# Side-chain edits in a minibinder against integration host factor subunit alpha

A helical arginine stands out at the binding site on integration host factor subunit alpha, part of a bacterial DNA-bending protein. The 76-residue minibinder examined here packs against this arginine, hydrogen-bonds to it and pairs with its charge.

Target sequence: MAKTVTRADLVEALARRANMQRTDANRLLTRMLEMMQDALVDGDTVKLSRFGNFNVRAKRQRIGRNPKTGEEVPITPRRVVTFRPSQMMRDFVEKGGRGRAKS

Starting binder sequence: DLKDEKDAKELAKLAKKLMKKIAEGDGDENMKKIKKLSKKISGLVDKIAAKKSKKASQIVITAGFALVLFVVAVDQ

Backbone model:
Amino acid sequence: MAKTVTRADLVEALARRANMQRTDANRLLTRMLEMMQDALVDGDTVKLSRFGNFNVRAKRQRIGRNPKTGEEVPITPRRVVTFRPSQMMRDFVEKGGRGRAKS
Amino acid sequence: DLKDEKDAKELAKLAKKLMKKIAEGDGDENMKKIKKLSKKISGLVDKIAAKKSKKASQIVITAGFALVLFVVAVDQ
């Protein structure tokens, strides 16, 4: 059964391996995530070499259809954050799944 | 603005050093060096985050995320 890795798990690993207090590790992670969020809010791409890219796309206004009445209604444009993993990341995940199943 | 980029590049250098030290093991002397690097990195992140420079932020995001991912992988 797959486990869920949480933000708290990342903080604990960072604190343990980087020899910092838990509160400092949490602050560091939070600041990094906030900086990433701010960039995406501005519409900027966040490129993480060997990991993947986060992009922001603006969807155009479209005309939808009310499924109950058939009436056409405007759909409010939205901004969507997408993540595209790098090829290295995809390869690593694929190989790790096979390797771990064998052990 | 140029000072912000200098701080961000310094953080990236420190992050690489920290990852190398973490990979070398958890002996007492090495853990002292790890702690010093971690304090410098934390201080630079706070300093850079307060200034909101886009280019400095991208450098910090890249270096910081690499560090976090590395740490998680080593801890597994």
């Amino acid at each position: 059964m797959a486990k869920t890795v949480t933000r708290a798990d990342l903080v604990e690993a960072l604190a343990r391996r980087a020899n910092m207090q838990r509160t400092d590790a949490n602050r560091l992670l939070t600041r990094m995530l906030e900086m990433m969020q701010d960039a995406l809010v501005d519409g900027d791409t966040v490129k993480l070499s060997r990991f993947g890219n986060f992009n922001v796309r603006a969807k155009r206004q479209r005309i939808g259809r009310n499924p109950k009445t058939g009436e056409e209604v405007p759909i409010t444009p939205r901004r969507v954050v997408t993540f595209r993993p790098s090829q290295m990341m995809r390869d690593f995940v694929e190989k790790g799944g096979r390797g771990r199943a064998k052990s | 603005d140029l000072k912000d980029e200098k701080d961000a590049k310094e953080l990236a250098k420190l992050a690489k050093k920290l990852m190398k030290k973490i990979a070398e093991g958890d002996g007492d002397e090495n853990m002292k060096k790890i702690k010093k690097l971690s304090k410098k990195i934390s201080g630079l992140v706070d300093k850079i985050a307060a200034k909101k420079s886009k280019k400095a932020s991208q450098i910090v995001i890249t270096a910081g995320f690499a560090l976090v991912l590395f740490v998680v992988a080593v801890d597994q």

The arginine, target R17, meets binder I22 on helix 1 and V71, V74 and D75 on helix 3. Helix 3 also covers a nonpolar surface that includes target M32, M35, M36, L48 and F51, while helix 2 runs from target A18 and N19 to R27 and R31. All structures and binding effects here, however plausible, are computed rather than measured.

## T62W

The T62W substitution in helix 3 reduces predicted affinity. Threonine only grazes target K47 and L48, and tryptophan adds just a glancing contact with S49. Binder Q58 shifts its hydrogen bond from the backbone of target K47 to that of T45, suggesting that the large ring disturbs its surroundings. The start remains the running best.

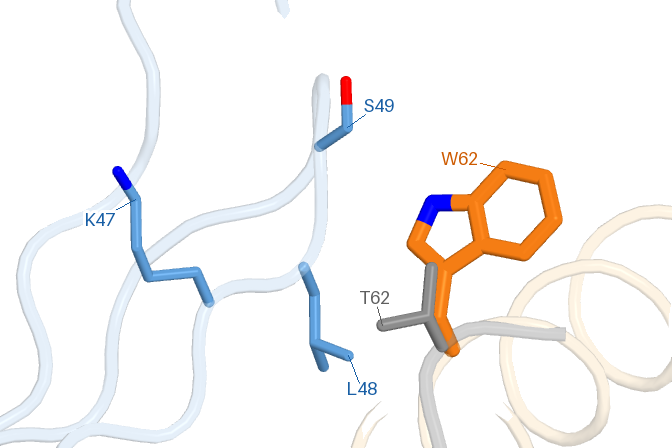
T62W beside target K47, L48 and S49, with the old side chain gray, the new one orange and target residues blue. Only one of the repeated predictions is pictured each time, with dashes for its possible hydrogen bonds; a bond that most other predictions lack is treated as absent in the text.

## S38I and V72L

Per the model, S38I with V72L probably lowers affinity sharply. Originally, S38 on helix 2 hydrogen-bonds to the backbone of target A18, and V72 on helix 3 rests against target L10. Isoleucine lacks the hydroxyl and leucine needs more room, but the variant cannot be placed reliably, so the cause is unresolved. Both edits are dropped.

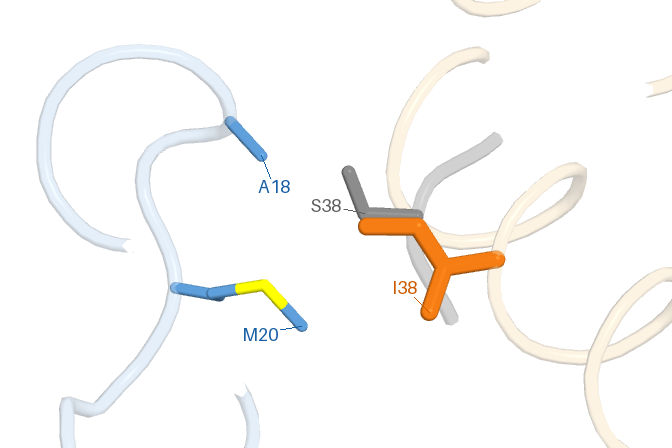
S38I beside target A18 and M20.

## L69F

With L69F, predicted binding is essentially unaffected. This helix 3 leucine contacts target F51, and phenylalanine also reaches L48, without evident benefit. L69 stays.

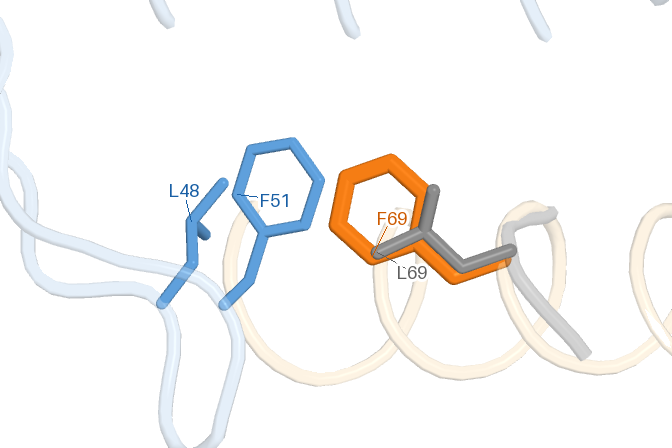
L69F beside target L48 and F51.

## I34G and K54T

The likely effect of I34G with K54T is much weaker predicted binding. Glycine gives up most of the packing against target A18 and may destabilize helix 2. On helix 3, threonine loses the lysine's salt bridge to target D44. Either loss could matter, and neither edit is kept.

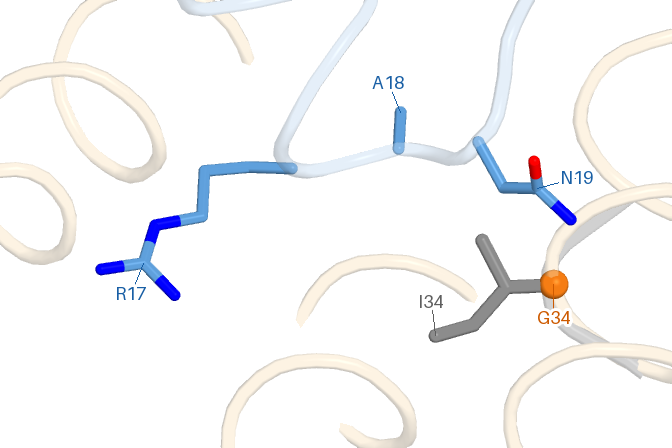
I34G beside target R17, A18 and N19.

## S42L

Tighter binding is computed for S42L. The helix 2 serine has no stable partner, whereas leucine lies against target M20, D24 and L28. The larger nonpolar side chain probably fills vacant space and shields it from water. This variant becomes the running best.

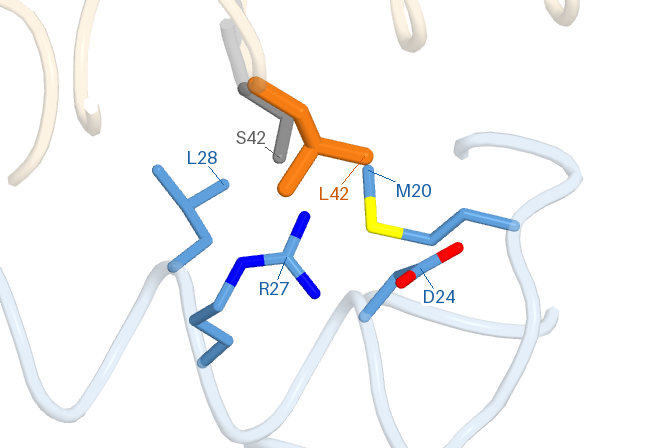
S42L beside target M20, D24, R27 and L28.

## A66H

For A66H, predicted binding holds steady. Alanine on helix 3 makes no lasting contact, while histidine touches target S49 and hydrogen-bonds to its backbone. Binder L67 loses contact with target L14, possibly offsetting that gain. The running best is unchanged.

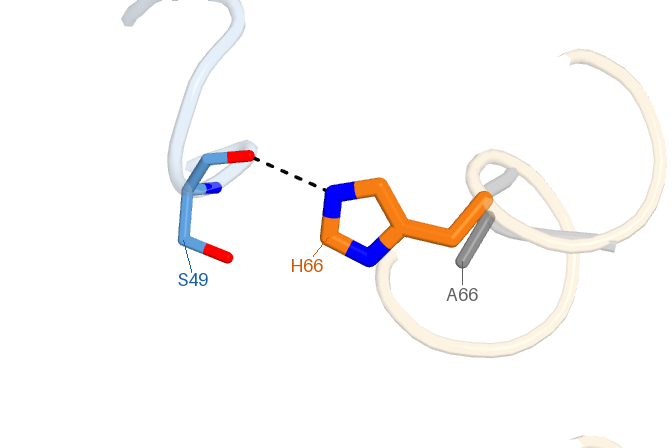
A66H beside target S49.

## M31Q and I34K

The M31Q and I34K substitutions in helix 2 are together about neutral for predicted affinity. Glutamine preserves the packing and hydrogen bond with target N19, plausibly because that bond uses the binder backbone. Position 34 shifts from target A18 to N19. Binder L18 picks up target A18, binder S38 replaces L42 against target M20, and binder K35 leaves target N19. The pair is not retained.

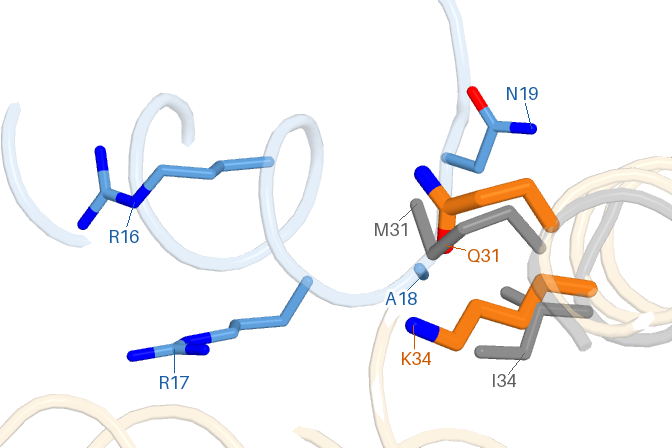
I34K and M31Q beside target R16, R17, A18 and N19.

## I22Y and I61V

Per the model, I22Y with I61V probably lowers affinity greatly. In the running best, I22 contacts target R17 and A18, and I61 on helix 3 covers target M35 and M36. Tyrosine might crowd the former site and valine underfill the latter, but no trustworthy complex emerges to show either. Both isoleucines stay.

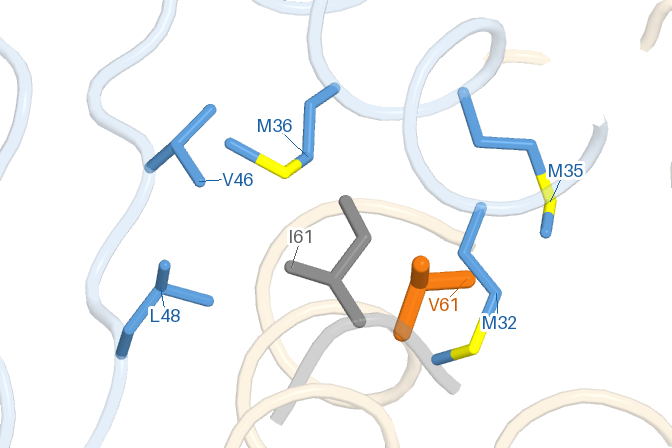
I61V beside target M32, M35, M36, V46 and L48.

## V68I

With V68I, modelled binding is much the same. Valine on helix 3 sits against target M32, while isoleucine only brushes L29 and M32, and binder L67 leaves target L14. The extra carbon appears to add no useful packing, and the edit is dropped.

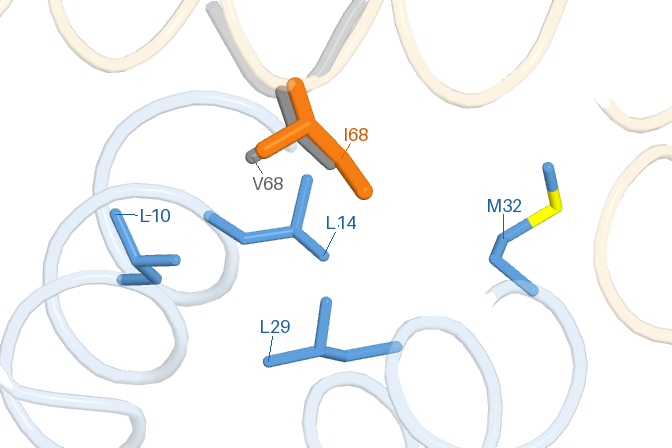
V68I beside target L10, L14, L29 and M32.

## V45L

V45L is expected to make binding neither stronger nor weaker. Both nonpolar side chains reach target L28 and R31 from helix 2, so the added length finds no new partner. Binder L67 again loses target L14. V45 stays.

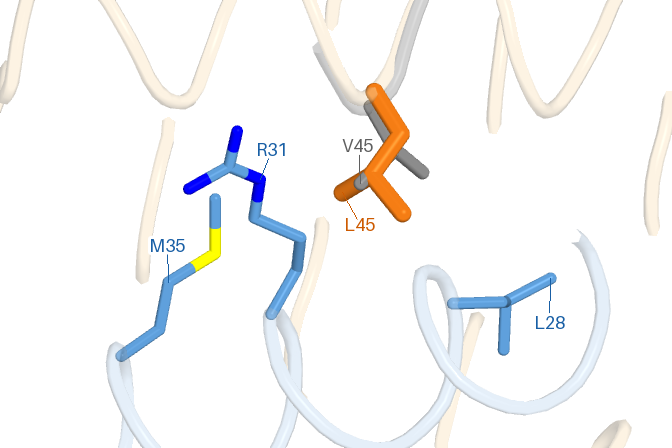
V45L beside target L28, R31 and M35.

## V68F

Essentially unaltered binding is computed for V68F. Phenylalanine keeps the valine's contact with target M32 and also spans L10, L14, L28 and L29. The contacts do not explain why this broader packing brings no gain. The edit is not kept.

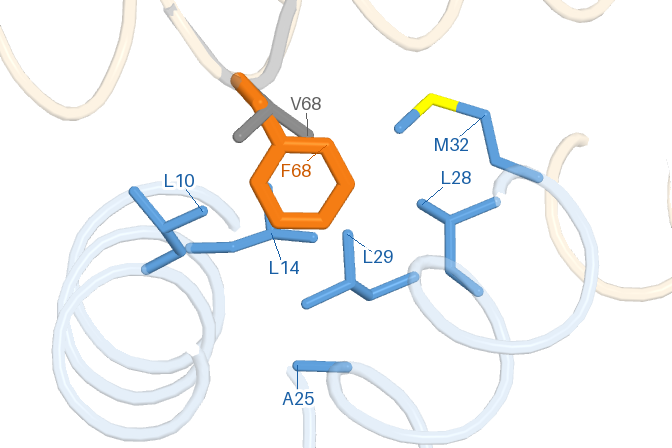
V68F beside target L10, L14, L28, L29 and M32.

## D46S and K54M

For D46S with K54M, predicted binding deteriorates severely. D46 on helix 2 forms salt bridges with target R27 and R31, as K54 does with target D44. The replacements are uncharged, and the variant has no dependable binding geometry. Lost charge pairing is a plausible cause, though neither edit is isolated. Both are rejected.

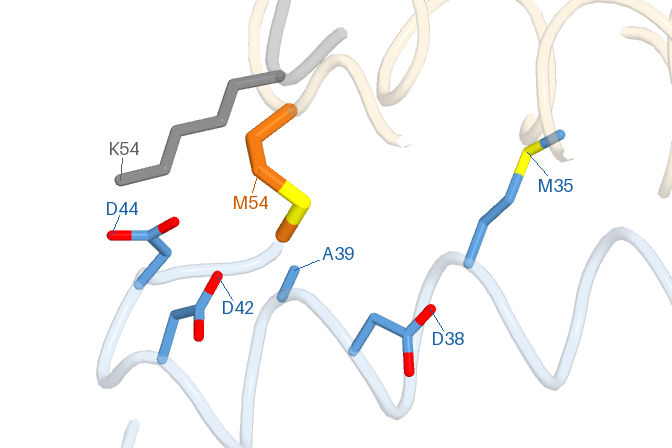
K54M, with the variant laid onto the earlier design's pose, beside target M35, D38, D42 and D44.

## S57K and T62N

The S57K and T62N substitutions in helix 3 enhance predicted affinity. Lysine, like serine, contacts target M35. Where threonine only skims target K47 and L48, asparagine hydrogen-bonds to the backbone and side chain of target S49, suggesting that a compact amide suits this loop. Binder A49 gains target M35, while binder L67 loses target L14. Credit belongs to the pair, which joins S42L in the running best.

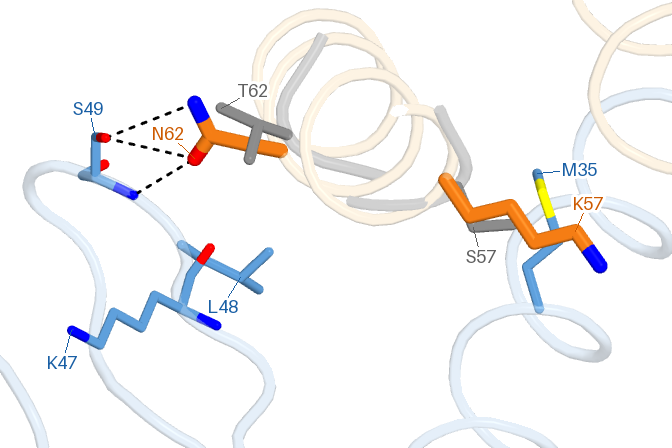
T62N and S57K beside target M35, K47, L48 and S49.

## D46W and Q58W

The likely effect of D46W with Q58W is far weaker modelled binding. W46 lies against target R27 and R31 but cannot form the aspartate's salt bridges. W58 on helix 3 loses the glutamine's hydrogen bond to the target K47 backbone. Other packing on target R31 and M35 also recedes. Bulk seems a poor substitute for these polar interactions, and both edits are discarded.

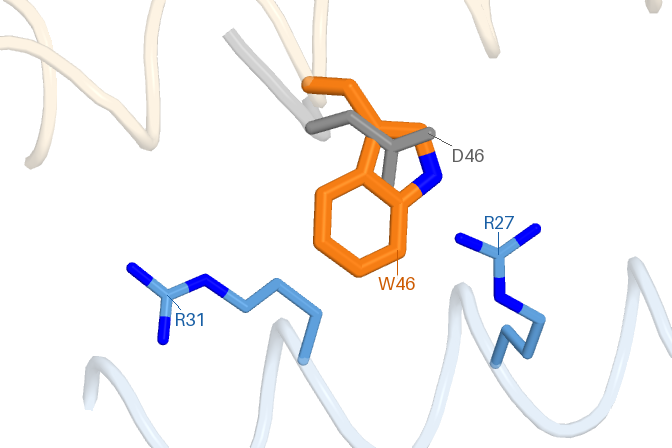
D46W beside target R27 and R31.

## G64L and A66H

With G64L and A66H, predicted binding improves. Glycine scarcely reaches target M32, whereas leucine nestles against L28 and M32 and may stabilize helix 3. Unlike alanine, H66 hydrogen-bonds to the backbone and side chain of target S49. Elsewhere, contacts are gained at target K47 and L10 and lost at L28 and M35. The earlier neutral result for A66H points toward leucine, but the background differs, so this is an inference. Both edits enter the running best.

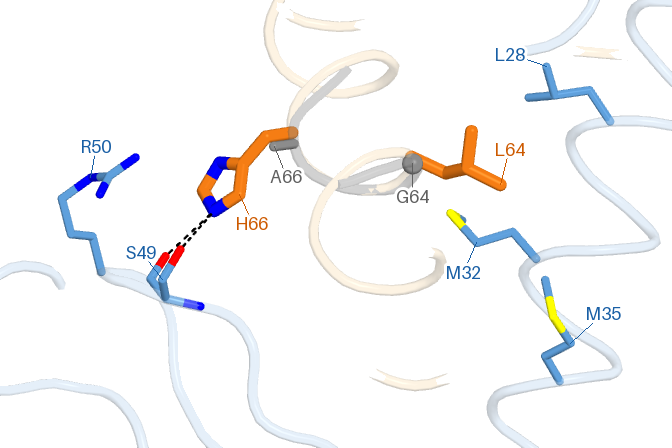
G64L and A66H beside target L28, M32, M35, S49 and R50.

## L64W and V71L

L64W with V71L is expected to make binding much weaker. Tryptophan keeps target L28 and M32 and adds L14 and L29. Farther along helix 3, L71 keeps target L14 and R17 but loses A13. Binder I22, V68 and D75 lose target A18, L14 and A13, respectively, although binder V45 regains target L28. The combined bulk may wedge the surfaces apart. Neither edit is kept.

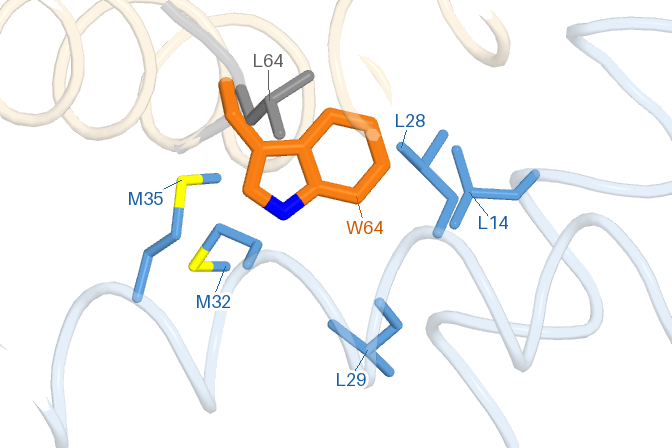
L64W beside target L14, L28, L29, M32 and M35.

## V45A and A49R

Little change in binding is computed for V45A with A49R, both on helix 2. Position 45 gives up firm contact with target R31. Position 49, previously marginal, now presses against target R31, E34 and M35 and forms salt bridges with E34 and D38. Loss and gain may cancel, and the running best stands.

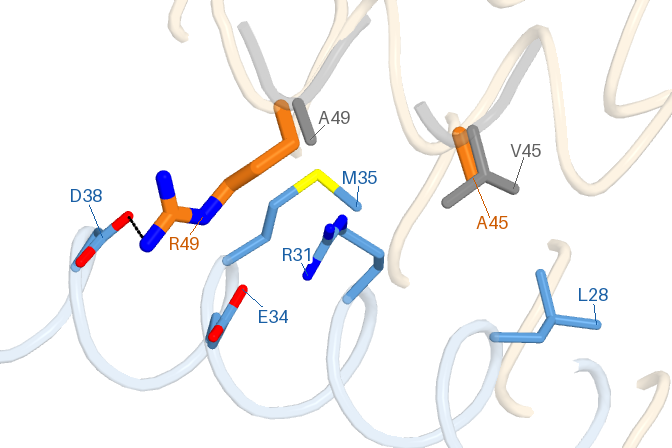
A49R and V45A beside target L28, R31, E34, M35 and D38.

## S42L, S57K, T62N, G64L and A66H combined

The overall best design carries these edits and is predicted to bind far better than the start, with a confidently modelled interface.

Final binder sequence: DLKDEKDAKELAKLAKKLMKKIAEGDGDENMKKIKKLSKKILGLVDKIAAKKSKKAKQIVINALFHLVLFVVAVDQ

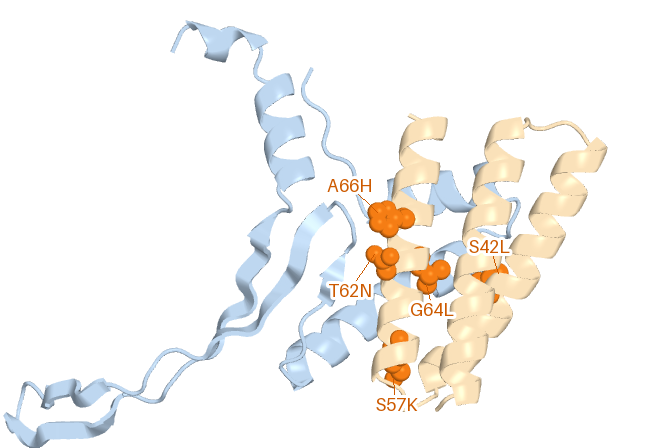
The whole final complex, with the target pale blue, the binder pale orange and side chains that differ from the start as orange spheres.

## What the target wants from a binder

The predictions favor a nonpolar center, with leucine at binder positions 42 and 64 covering target M20, L28 and M32. Binder V60 and I61 extend this surface over target M35 and M36, F65 covers target L48 and F51, and I22 and V71 flank target R17.

Around that center, they favor matched polar groups. Acidic side chains at binder 46 and 75 face target R27 and R31, and R16 and R17, respectively, while a basic one at 54 faces target D44. Binder S38 and Q58 hydrogen-bond to the target backbone, and N62 and H66 engage target S49. Much of this support comes from paired edits or modelled contacts alone, so individual contributions remain uncertain.

The predictions disfavor tryptophan at binder 62, enlarging 64 and 71 together, the I22Y and I61V pair, and combinations that remove existing salt bridges or hydrogen bonds. Larger side chains at binder 45, 68 and 69 are tolerated without predicted gain. Modest side chains at underused positions fare better than extra bulk where the surfaces already meet.